Interviewer: What surface does this nanobody cover? The target is a DUF2187 domain-containing protein from the Bacillus cereus group.

Target: MDHNTKVKLGDYVQFLYRKNSNLQLTGFVVNILQNTIVVDITEMVDIEVDDVRQVVKHGYYNKVVPTQIKNNAS

Starting nanobody: QVQLVESGGGLVQAGGSLRLSCAASGSISSINFMGWYRQAPGKERELVAAITIGSGRTYYADSVKGRFTISRDNAKNTVYLQMNSLKPEDTAVYYCAAFDVRRLTFYWGQGTQVTVSS

The two are predicted to dock like this:
């Protein structure tokens, strides 16, 4: 059954690293596939990962809502 | 804080070209991502193009792939969006964005209008 969090390209997500479930990774969505997303994590601090792009199954990530700062008040 | 200064928008006929610029300044050492988003009236803001600052990887929305190119001037902390073969559906406000990975903060420019007439 399809239980997906609605994410778009460029959204940030958090998820547990497959090879170390004590490690939470943060990155931005670069591709959305039928069963997975692809996330770019190149800017994570000093973490040795097997690939800067991580494939995450739907249901295994949470969308991050970062602080937004704009030049003008809206 | 981070300041983003955009330039280069305007009115252009279909088939034409524009180049947008965005210069980043301030506390930029932890900016890991810069990019361009656009928002047309009545629509949600959408990613157009992005570049990772360290590695220089680029990503594009399907609707602009092959027509738009994002690039970065290594010396000036400036990103550019070269927009070629413009179509009326490219009409929108274009926003420069930067993500600060340490602060988990998106910084946004003021936006620049791009209008493509036929």
């Amino acid at each position: 059954m399809d239980h997906n969090t609605k994410v778009k390209l460029g959204d940030y997500v958090q998820f547990l690293y497959r090879k170390n479930s004590n490690l939470q990774l943060t990155g931005f969505v670069v591709n959305i596939l039928q069963n997975t997303i692809v996330v770019d994590i190149t800017e994570m601090v000093d973490i040795e990962v097997d690939d800067v792009r991580q494939v995450v199954k739907h249901g295994y990530y949470n969308k991050v809502v970062p602080t937004q700062i704009k030049n003008n008040a809206s | 804080q981070v300041q983003l200064v955009e330039s280069g928008g305007g009115l252009v006929q279909a088939g034409g070209s524009l180049r947008l610029s965005c210069a980043a300044s301030g506390s930029i050492s932890s900016i890991n991502f810069m990019g361009w988003y656009r928002q047309a009236p009545g629509k949600e803001r959408e990613l157009v193009a992005a570049i990772t600052i360290g590695s220089g990887r680029t990503y594009y929305a399907d609707s602009v792939k092959g027509r738009f190119t994002i690039s970065r001037d290594n010396a000036k902390n400036t990103v550019y969006l070269q927009m070629n073969s413009l179509k009326p559906e490219d009409t929108a406000v274009y926003y420069c964005a930067a993500f600060d990975v340490r602060r988990l903060t998106f910084y946004w420019g003021q936006g620049t209008q791009v209008t493509v007439s036929s």

Designer: It covers several strands and their neighbouring loops. CDR1 and CDR2 lie around the target's Phe28, Asp40 and Glu43, while CDR3 meets Tyr12 and pairs backbone to backbone with the strand carrying Thr67 and Ile69. Numbering is sequential along each chain. Nothing here is measured: the structures are predictions, and every verdict on binding is computed from them.

Interviewer: With the starting nanobody as our reference, what does Phe99→Asp do? That CDR3 ring lies against the target's Tyr12 and Pro66.

Designer: The mutant ranks far worse, and the model cannot place it reliably. In this setting, trading a ring for a charge probably costs useful nonpolar contact.

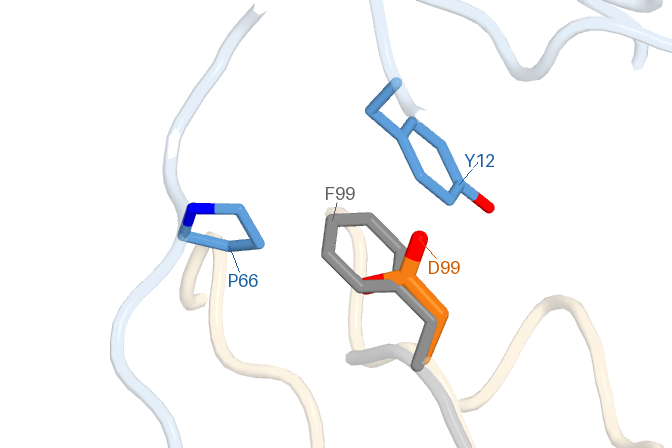
Phe99→Asp, laid onto the reference pose near Tyr12 and Pro66, with the old side chain gray, the new one orange and target residues blue. Each close-up shows one of several predicted models, with close polar atoms joined by dashes; the text follows the consensus of the predictions, so the two can differ.

Interviewer: In CDR2, Tyr59 touches the target's Phe28 and Val30 and hydrogen-bonds to Asp40. What about Tyr59→Phe?

Designer: By the model, it is less likely to bind, and its pose is uncertain. Only the hydroxyl is removed, which suggests the bond to Asp40 matters.

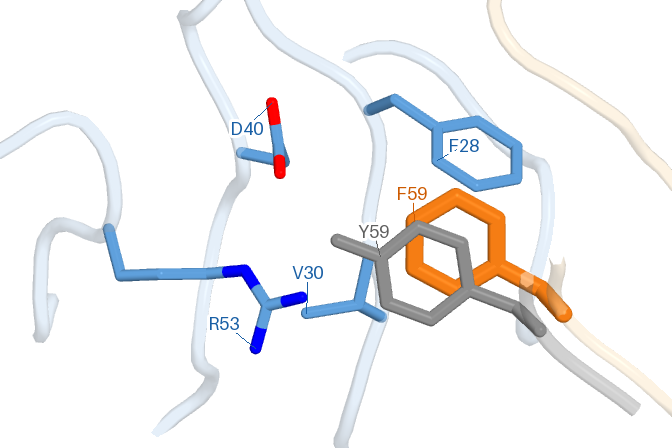
Tyr59→Phe beside the target's Phe28, Val30, Asp40 and Arg53.

Interviewer: And Tyr59→Asn/Phe99→Gly, replacing the rings over the target's Phe28 and Tyr12 together?

Designer: That ranks worse, again without a dependable pose. Asparagine may be too short to stand in for tyrosine, and glycine has no side chain to offer, but their effects cannot be separated. The starting design remains the reference.

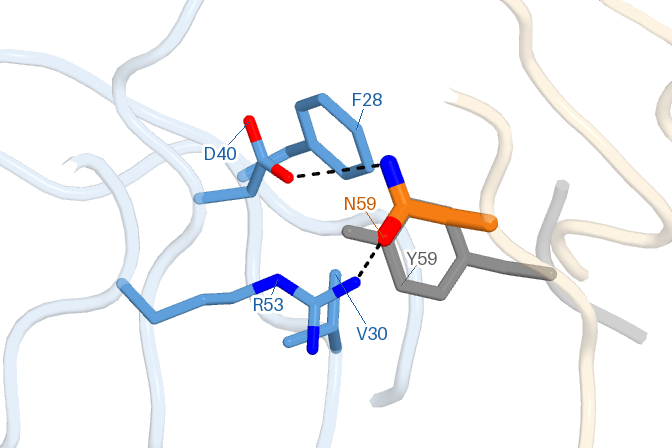
Tyr59→Asn with the target's Phe28, Val30, Asp40 and Arg53.

Interviewer: Take Leu104→Ile/Phe106→Arg in CDR3. Both old residues form backbone bonds with the target's Thr67, and Phe106 also bonds to Ile69 and touches Tyr12 and Pro66.

Designer: The modelled interaction gets stronger, making this the reference. The backbone bonds survive. Ile104 contacts the target's Tyr12, Val64 and Pro66, while Arg106 lies along Pro66 and hydrogen-bonds to Gln68. Arginine's long stem and polar tip may suit this mixed surface, though either change could be responsible.

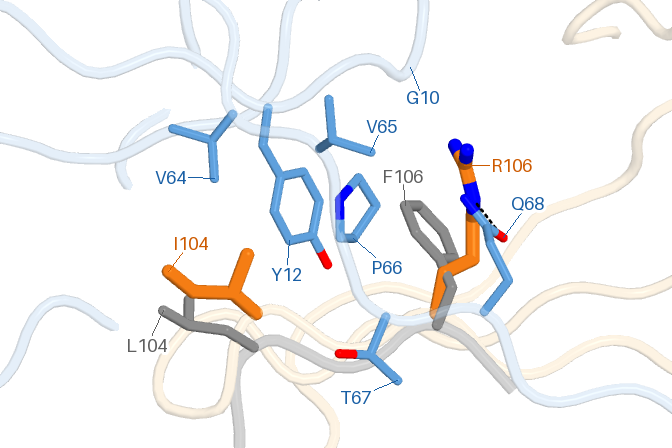
Leu104→Ile/Phe106→Arg near the target's Tyr12, Val64, Pro66 and Gln68.

Interviewer: Phe99 now sits against the target's Tyr12 and Phe28, and Asp100 just grazes Tyr12. How does Phe99→Asp/Asp100→Ser fare?

Designer: It ranks better and becomes the reference. Asp99 rests against Tyr12 and hydrogen-bonds to it, while Ser100 makes no lasting contact. Elsewhere, the binder's Leu4 and Asn32 gain hydrogen bonds to the target's Asn71 and Glu43.

Interviewer: Why would Asp99 behave differently this time?

Designer: Its surroundings differ. Ser100 avoids two adjacent negative charges, and Arg106 adds a positive one to the loop. Either might help accommodate Asp99, but neither explanation is isolated.

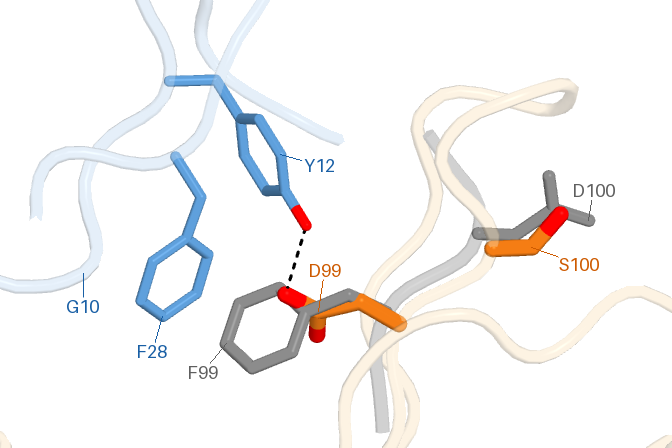
Phe99→Asp/Asp100→Ser beside the target's Gly10, Tyr12 and Phe28.

Interviewer: Gly54 in CDR2 has no regular partner on the target. What happens with Gly54→Leu?

Designer: The ranking holds about level, so the reference keeps glycine. Leu54 touches the target's Glu43 and makes a backbone hydrogen bond with it, while the binder's Asn32 shifts its bond to Glu43's backbone. The added contact apparently brings little net benefit.

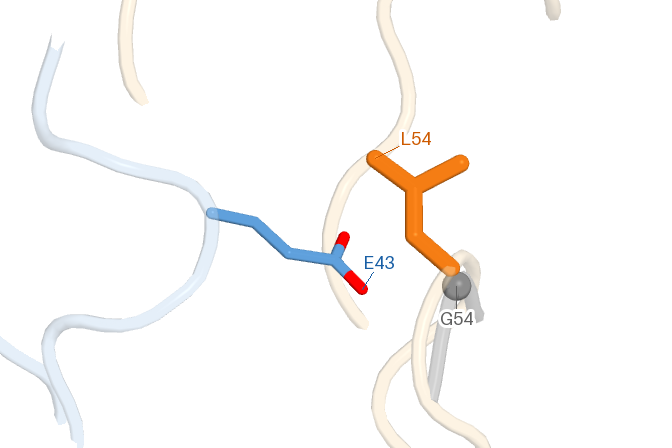
Gly54→Leu next to the target's Glu43.

Interviewer: Consider Asn32→Gln/Val101→His. Asn32, in CDR1, hydrogen-bonds to the target's Glu43, and Val101, in CDR3, contacts Tyr12 and Met44.

Designer: It is about as likely to bind, by the model, and neither change is kept. Gln32 only brushes the target's Thr42, His101 moves against Glu43, and the binder's Arg106 regains contact with Pro66. Gains and losses may cancel.

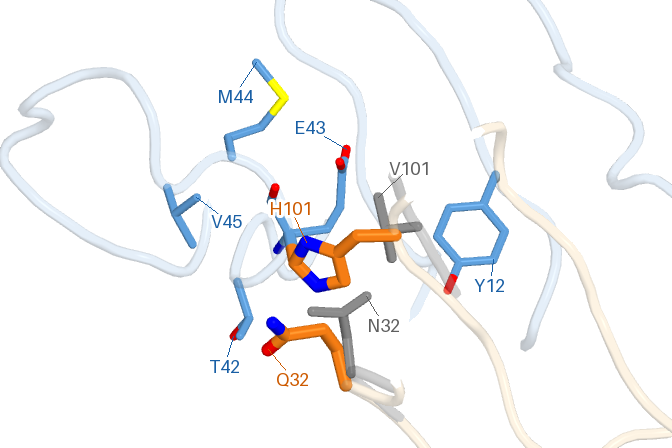
Asn32→Gln/Val101→His near the target's Tyr12, Thr42, Glu43 and Met44.

Interviewer: What of Thr105→Gln, where the CDR3 threonine leans on the target's Thr67 and Ile69?

Designer: The modelled interaction is essentially unchanged, and threonine stays. Gln105 keeps only the Ile69 contact, suggesting that touching Thr67 from here is dispensable.

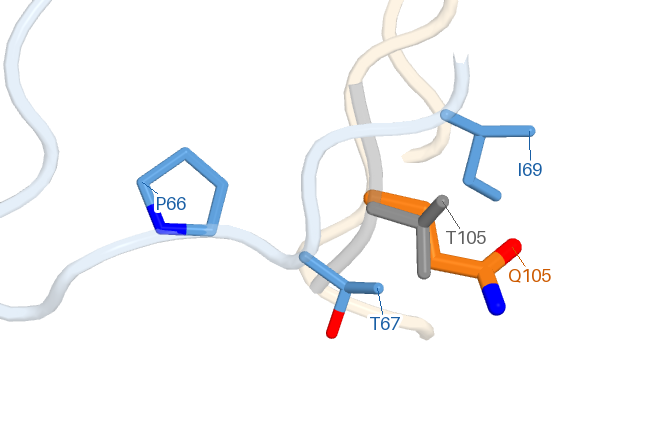
Thr105→Gln alongside the target's Pro66, Thr67 and Ile69.

Interviewer: Ile104 currently touches the target's Pro66 and shares a backbone bond with Thr67. What does Ile104→Leu, restoring the original residue, do?

Designer: This mutant is more likely to bind, by the model, and takes over as the reference. Leu104 keeps those contacts and adds Val64, while the binder's Arg106 settles against Pro66. Leucine branches farther from the backbone, which may fit this nonpolar patch better. That also hints that Arg106 drove the earlier paired gain, although the loop has changed since.

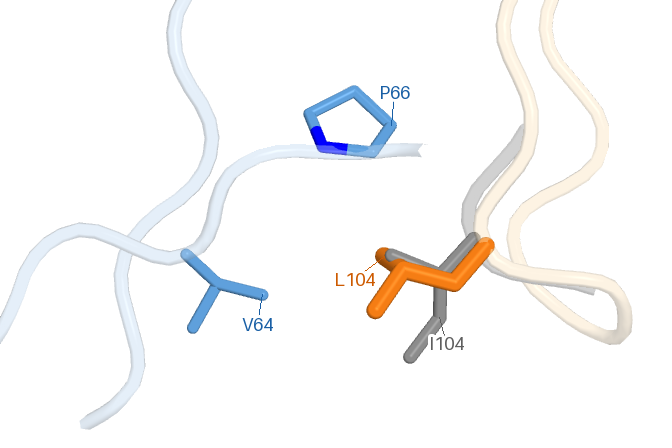
Ile104→Leu beside the target's Val64 and Pro66.

Interviewer: How about Val101→Ile/Arg106→Gly? Val101 touches the target's Tyr12 and Met44. Arg106 now hydrogen-bonds to Gly10's backbone, besides covering Pro66 and pairing with the strand.

Designer: The modelled interaction gets much weaker, so both are dropped. Ile101 keeps valine's contacts and adds the target's Thr26, but Gly106 retains only the backbone pairing. The binder's Leu104 also loses Pro66. I suspect the glycine, which removes side-chain contacts and may loosen the loop, though the pair does not prove it.

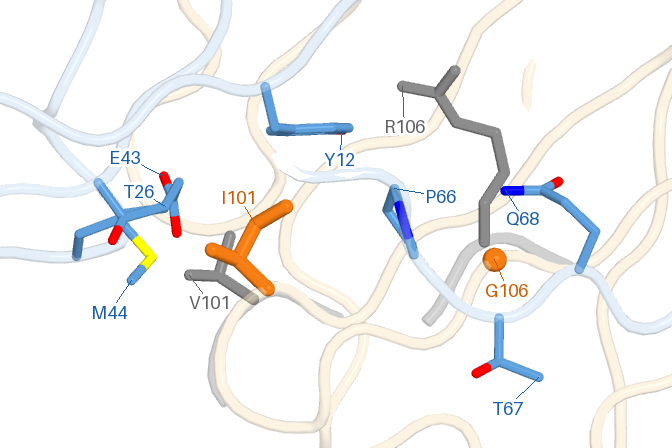
Val101→Ile/Arg106→Gly with the target's Tyr12, Thr26, Met44 and Pro66.

Interviewer: In CDR1, Phe33 contacts the target's Phe28 and Asp40, while Asp99 has its bond to Tyr12. What comes of Phe33→Met/Asp99→Tyr?

Designer: It ranks far worse, and the reference stands. Met33 keeps only Phe28. Tyr99 touches Tyr12 and Pro66 without the hydrogen bond, and the binder's Leu104 loses both Val64 and Pro66. The bulky ring may displace that leucine, but methionine could share the blame.

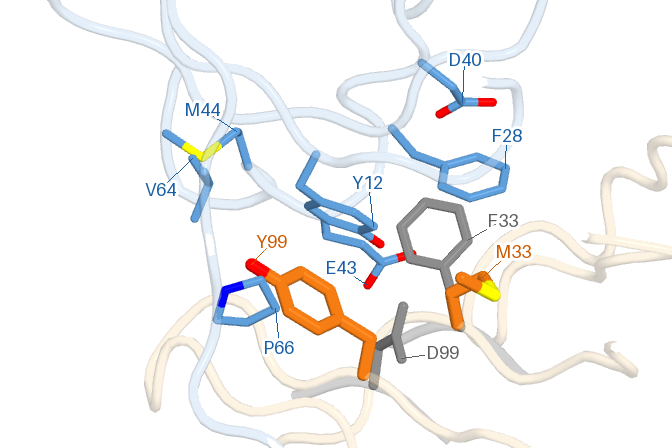
Phe33→Met/Asp99→Tyr among the target's Tyr12, Phe28, Asp40, Val64 and Pro66.

Interviewer: And Ile53→Leu/Gly54→Pro, at two CDR2 positions that make no consistent target contact?

Designer: The ranking hardly moves, and neither is adopted. The new residues also stay clear of the target, which probably explains the tolerance.

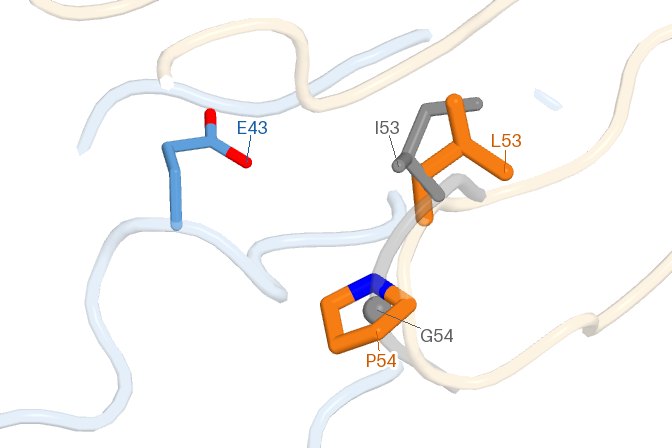
Ile53→Leu/Gly54→Pro near the target's Glu43.

Interviewer: Leu104 covers the target's Val64 and Pro66, and Arg106 reaches Gly10 and Pro66. What does the model make of Leu104→Phe/Arg106→Lys?

Designer: Predicted binding is much the same, leaving the reference in place. Phe104 adds the target's Tyr12 and Val65, while the binder's Val101 loses Tyr12. Lys106 gives up the Gly10 bond but still lies along Pro66. A long side chain may preserve much of arginine's role, or the larger ring may compensate.

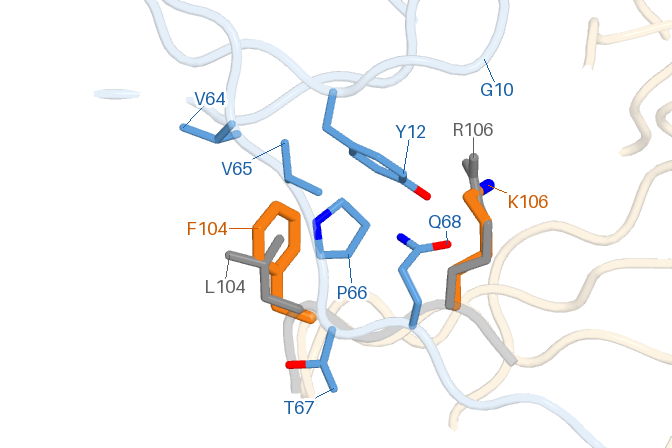
Leu104→Phe/Arg106→Lys around the target's Gly10, Tyr12, Val64, Val65 and Pro66.

Interviewer: What about Phe33→Leu/Val101→Ile? The old ring meets the target's Phe28 and Asp40, and the valine meets Tyr12 and Met44.

Designer: It ranks about equally and is not carried forward. Leu33 keeps Phe28, and Ile101 keeps both partners. With Ile101 and a non-aromatic residue at 33 tolerated here, Gly106 and Tyr99 look the likelier causes of those earlier large losses.

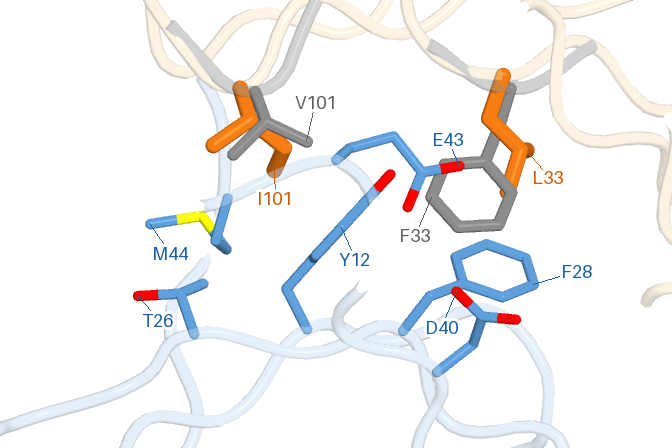
Phe33→Leu/Val101→Ile near the target's Tyr12, Phe28, Asp40 and Met44.

Interviewer: Take Ser55→Pro/Tyr59→Gly in CDR2. Ser55 has no persistent contact, while Tyr59 now touches the target's Val30 and hydrogen-bonds to Asp40 and Arg53.

Designer: The modelled interaction gets weaker, so the reference is unchanged. Neither new residue engages the target, and a new backbone bond from the binder's Thr58 to Arg53 does not make up the difference. Losing tyrosine is the probable cause, in line with its other replacements, though proline may contribute.

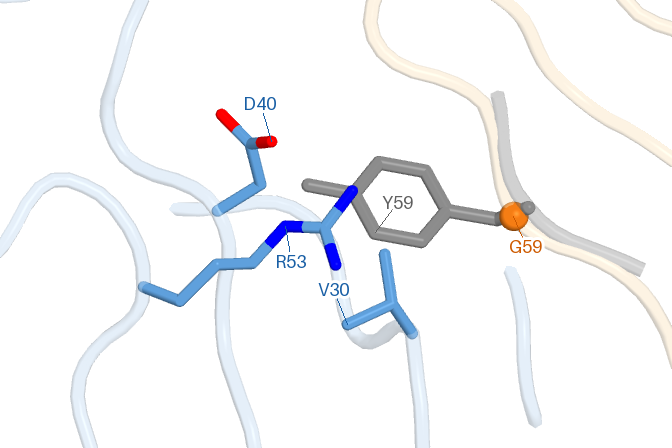
Tyr59→Gly opposite the target's Val30, Asp40 and Arg53.

Interviewer: And Val101→Ile/Thr105→Leu, with valine against the target's Tyr12 and Met44, and threonine against Thr67 and Ile69?

Designer: The model sees little difference, and neither change stays. Ile101 touches Tyr12, Thr26 and Glu43, while Leu105 keeps threonine's partners. Extra nonpolar bulk seems to buy nothing here.

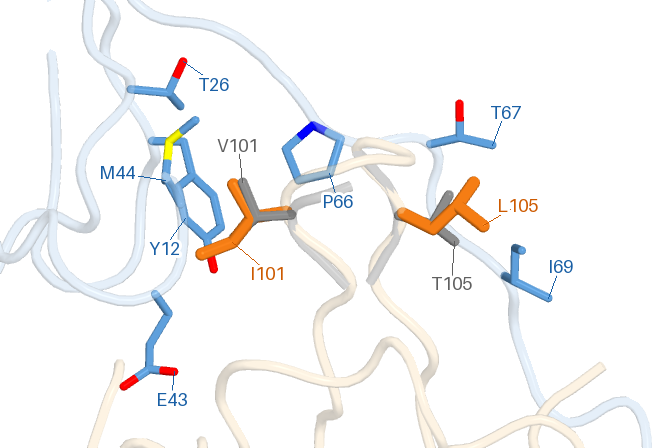
Val101→Ile/Thr105→Leu with the target's Tyr12, Thr26, Glu43, Thr67 and Ile69.

Interviewer: Which design comes out best overall?

Designer: The one carrying Phe99→Asp/Asp100→Ser/Phe106→Arg, with leucine back at 104. It ranks far better than the start, and its interface is confidently predicted.

Final nanobody: QVQLVESGGGLVQAGGSLRLSCAASGSISSINFMGWYRQAPGKERELVAAITIGSGRTYYADSVKGRFTISRDNAKNTVYLQMNSLKPEDTAVYYCAADSVRRLTRYWGQGTQVTVSS

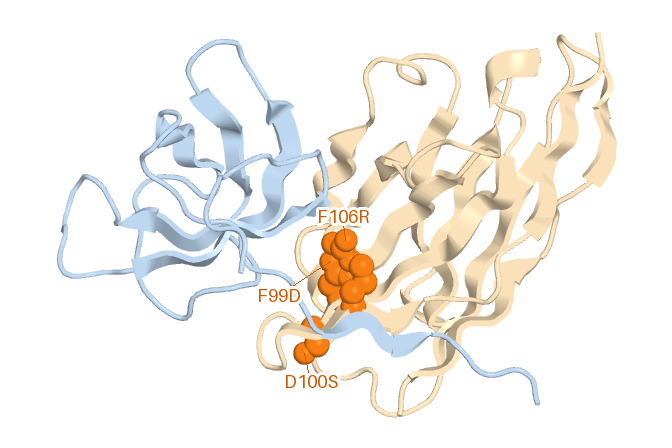
The whole final complex, with the target pale blue, the binder pale orange and side chains that differ from the start as orange spheres.

Interviewer: So what does this target want from a binder?

Designer: The predictions favor keeping the backbone pairing between binder residues 104 to 108 and the target's stretch from Thr67 to Asn71. Along it, they favor leucine or possibly phenylalanine at 104, over the target's Val64 and Pro66, and a long, positively charged side chain at 106. They favor Asp99 facing the target's Tyr12, but only as seen alongside Ser100 and Arg106.

In CDR2, they favor Tyr59, with its ring against the target's Val30 and its hydroxyl available to Asp40. A nonpolar residue at 33 covers the target's Phe28. The binder's Glu44 and Arg57 form salt bridges with the target's Lys8 and Asp40, though their importance is untested.

Binder positions 32, 53, 54, 101 and 105 appear more forgiving. The predictions argue against replacing Tyr59 or putting Asp99 alone into the starting loop and, less directly, against glycine at 106 or a bulky ring at 99 in the remodelled one.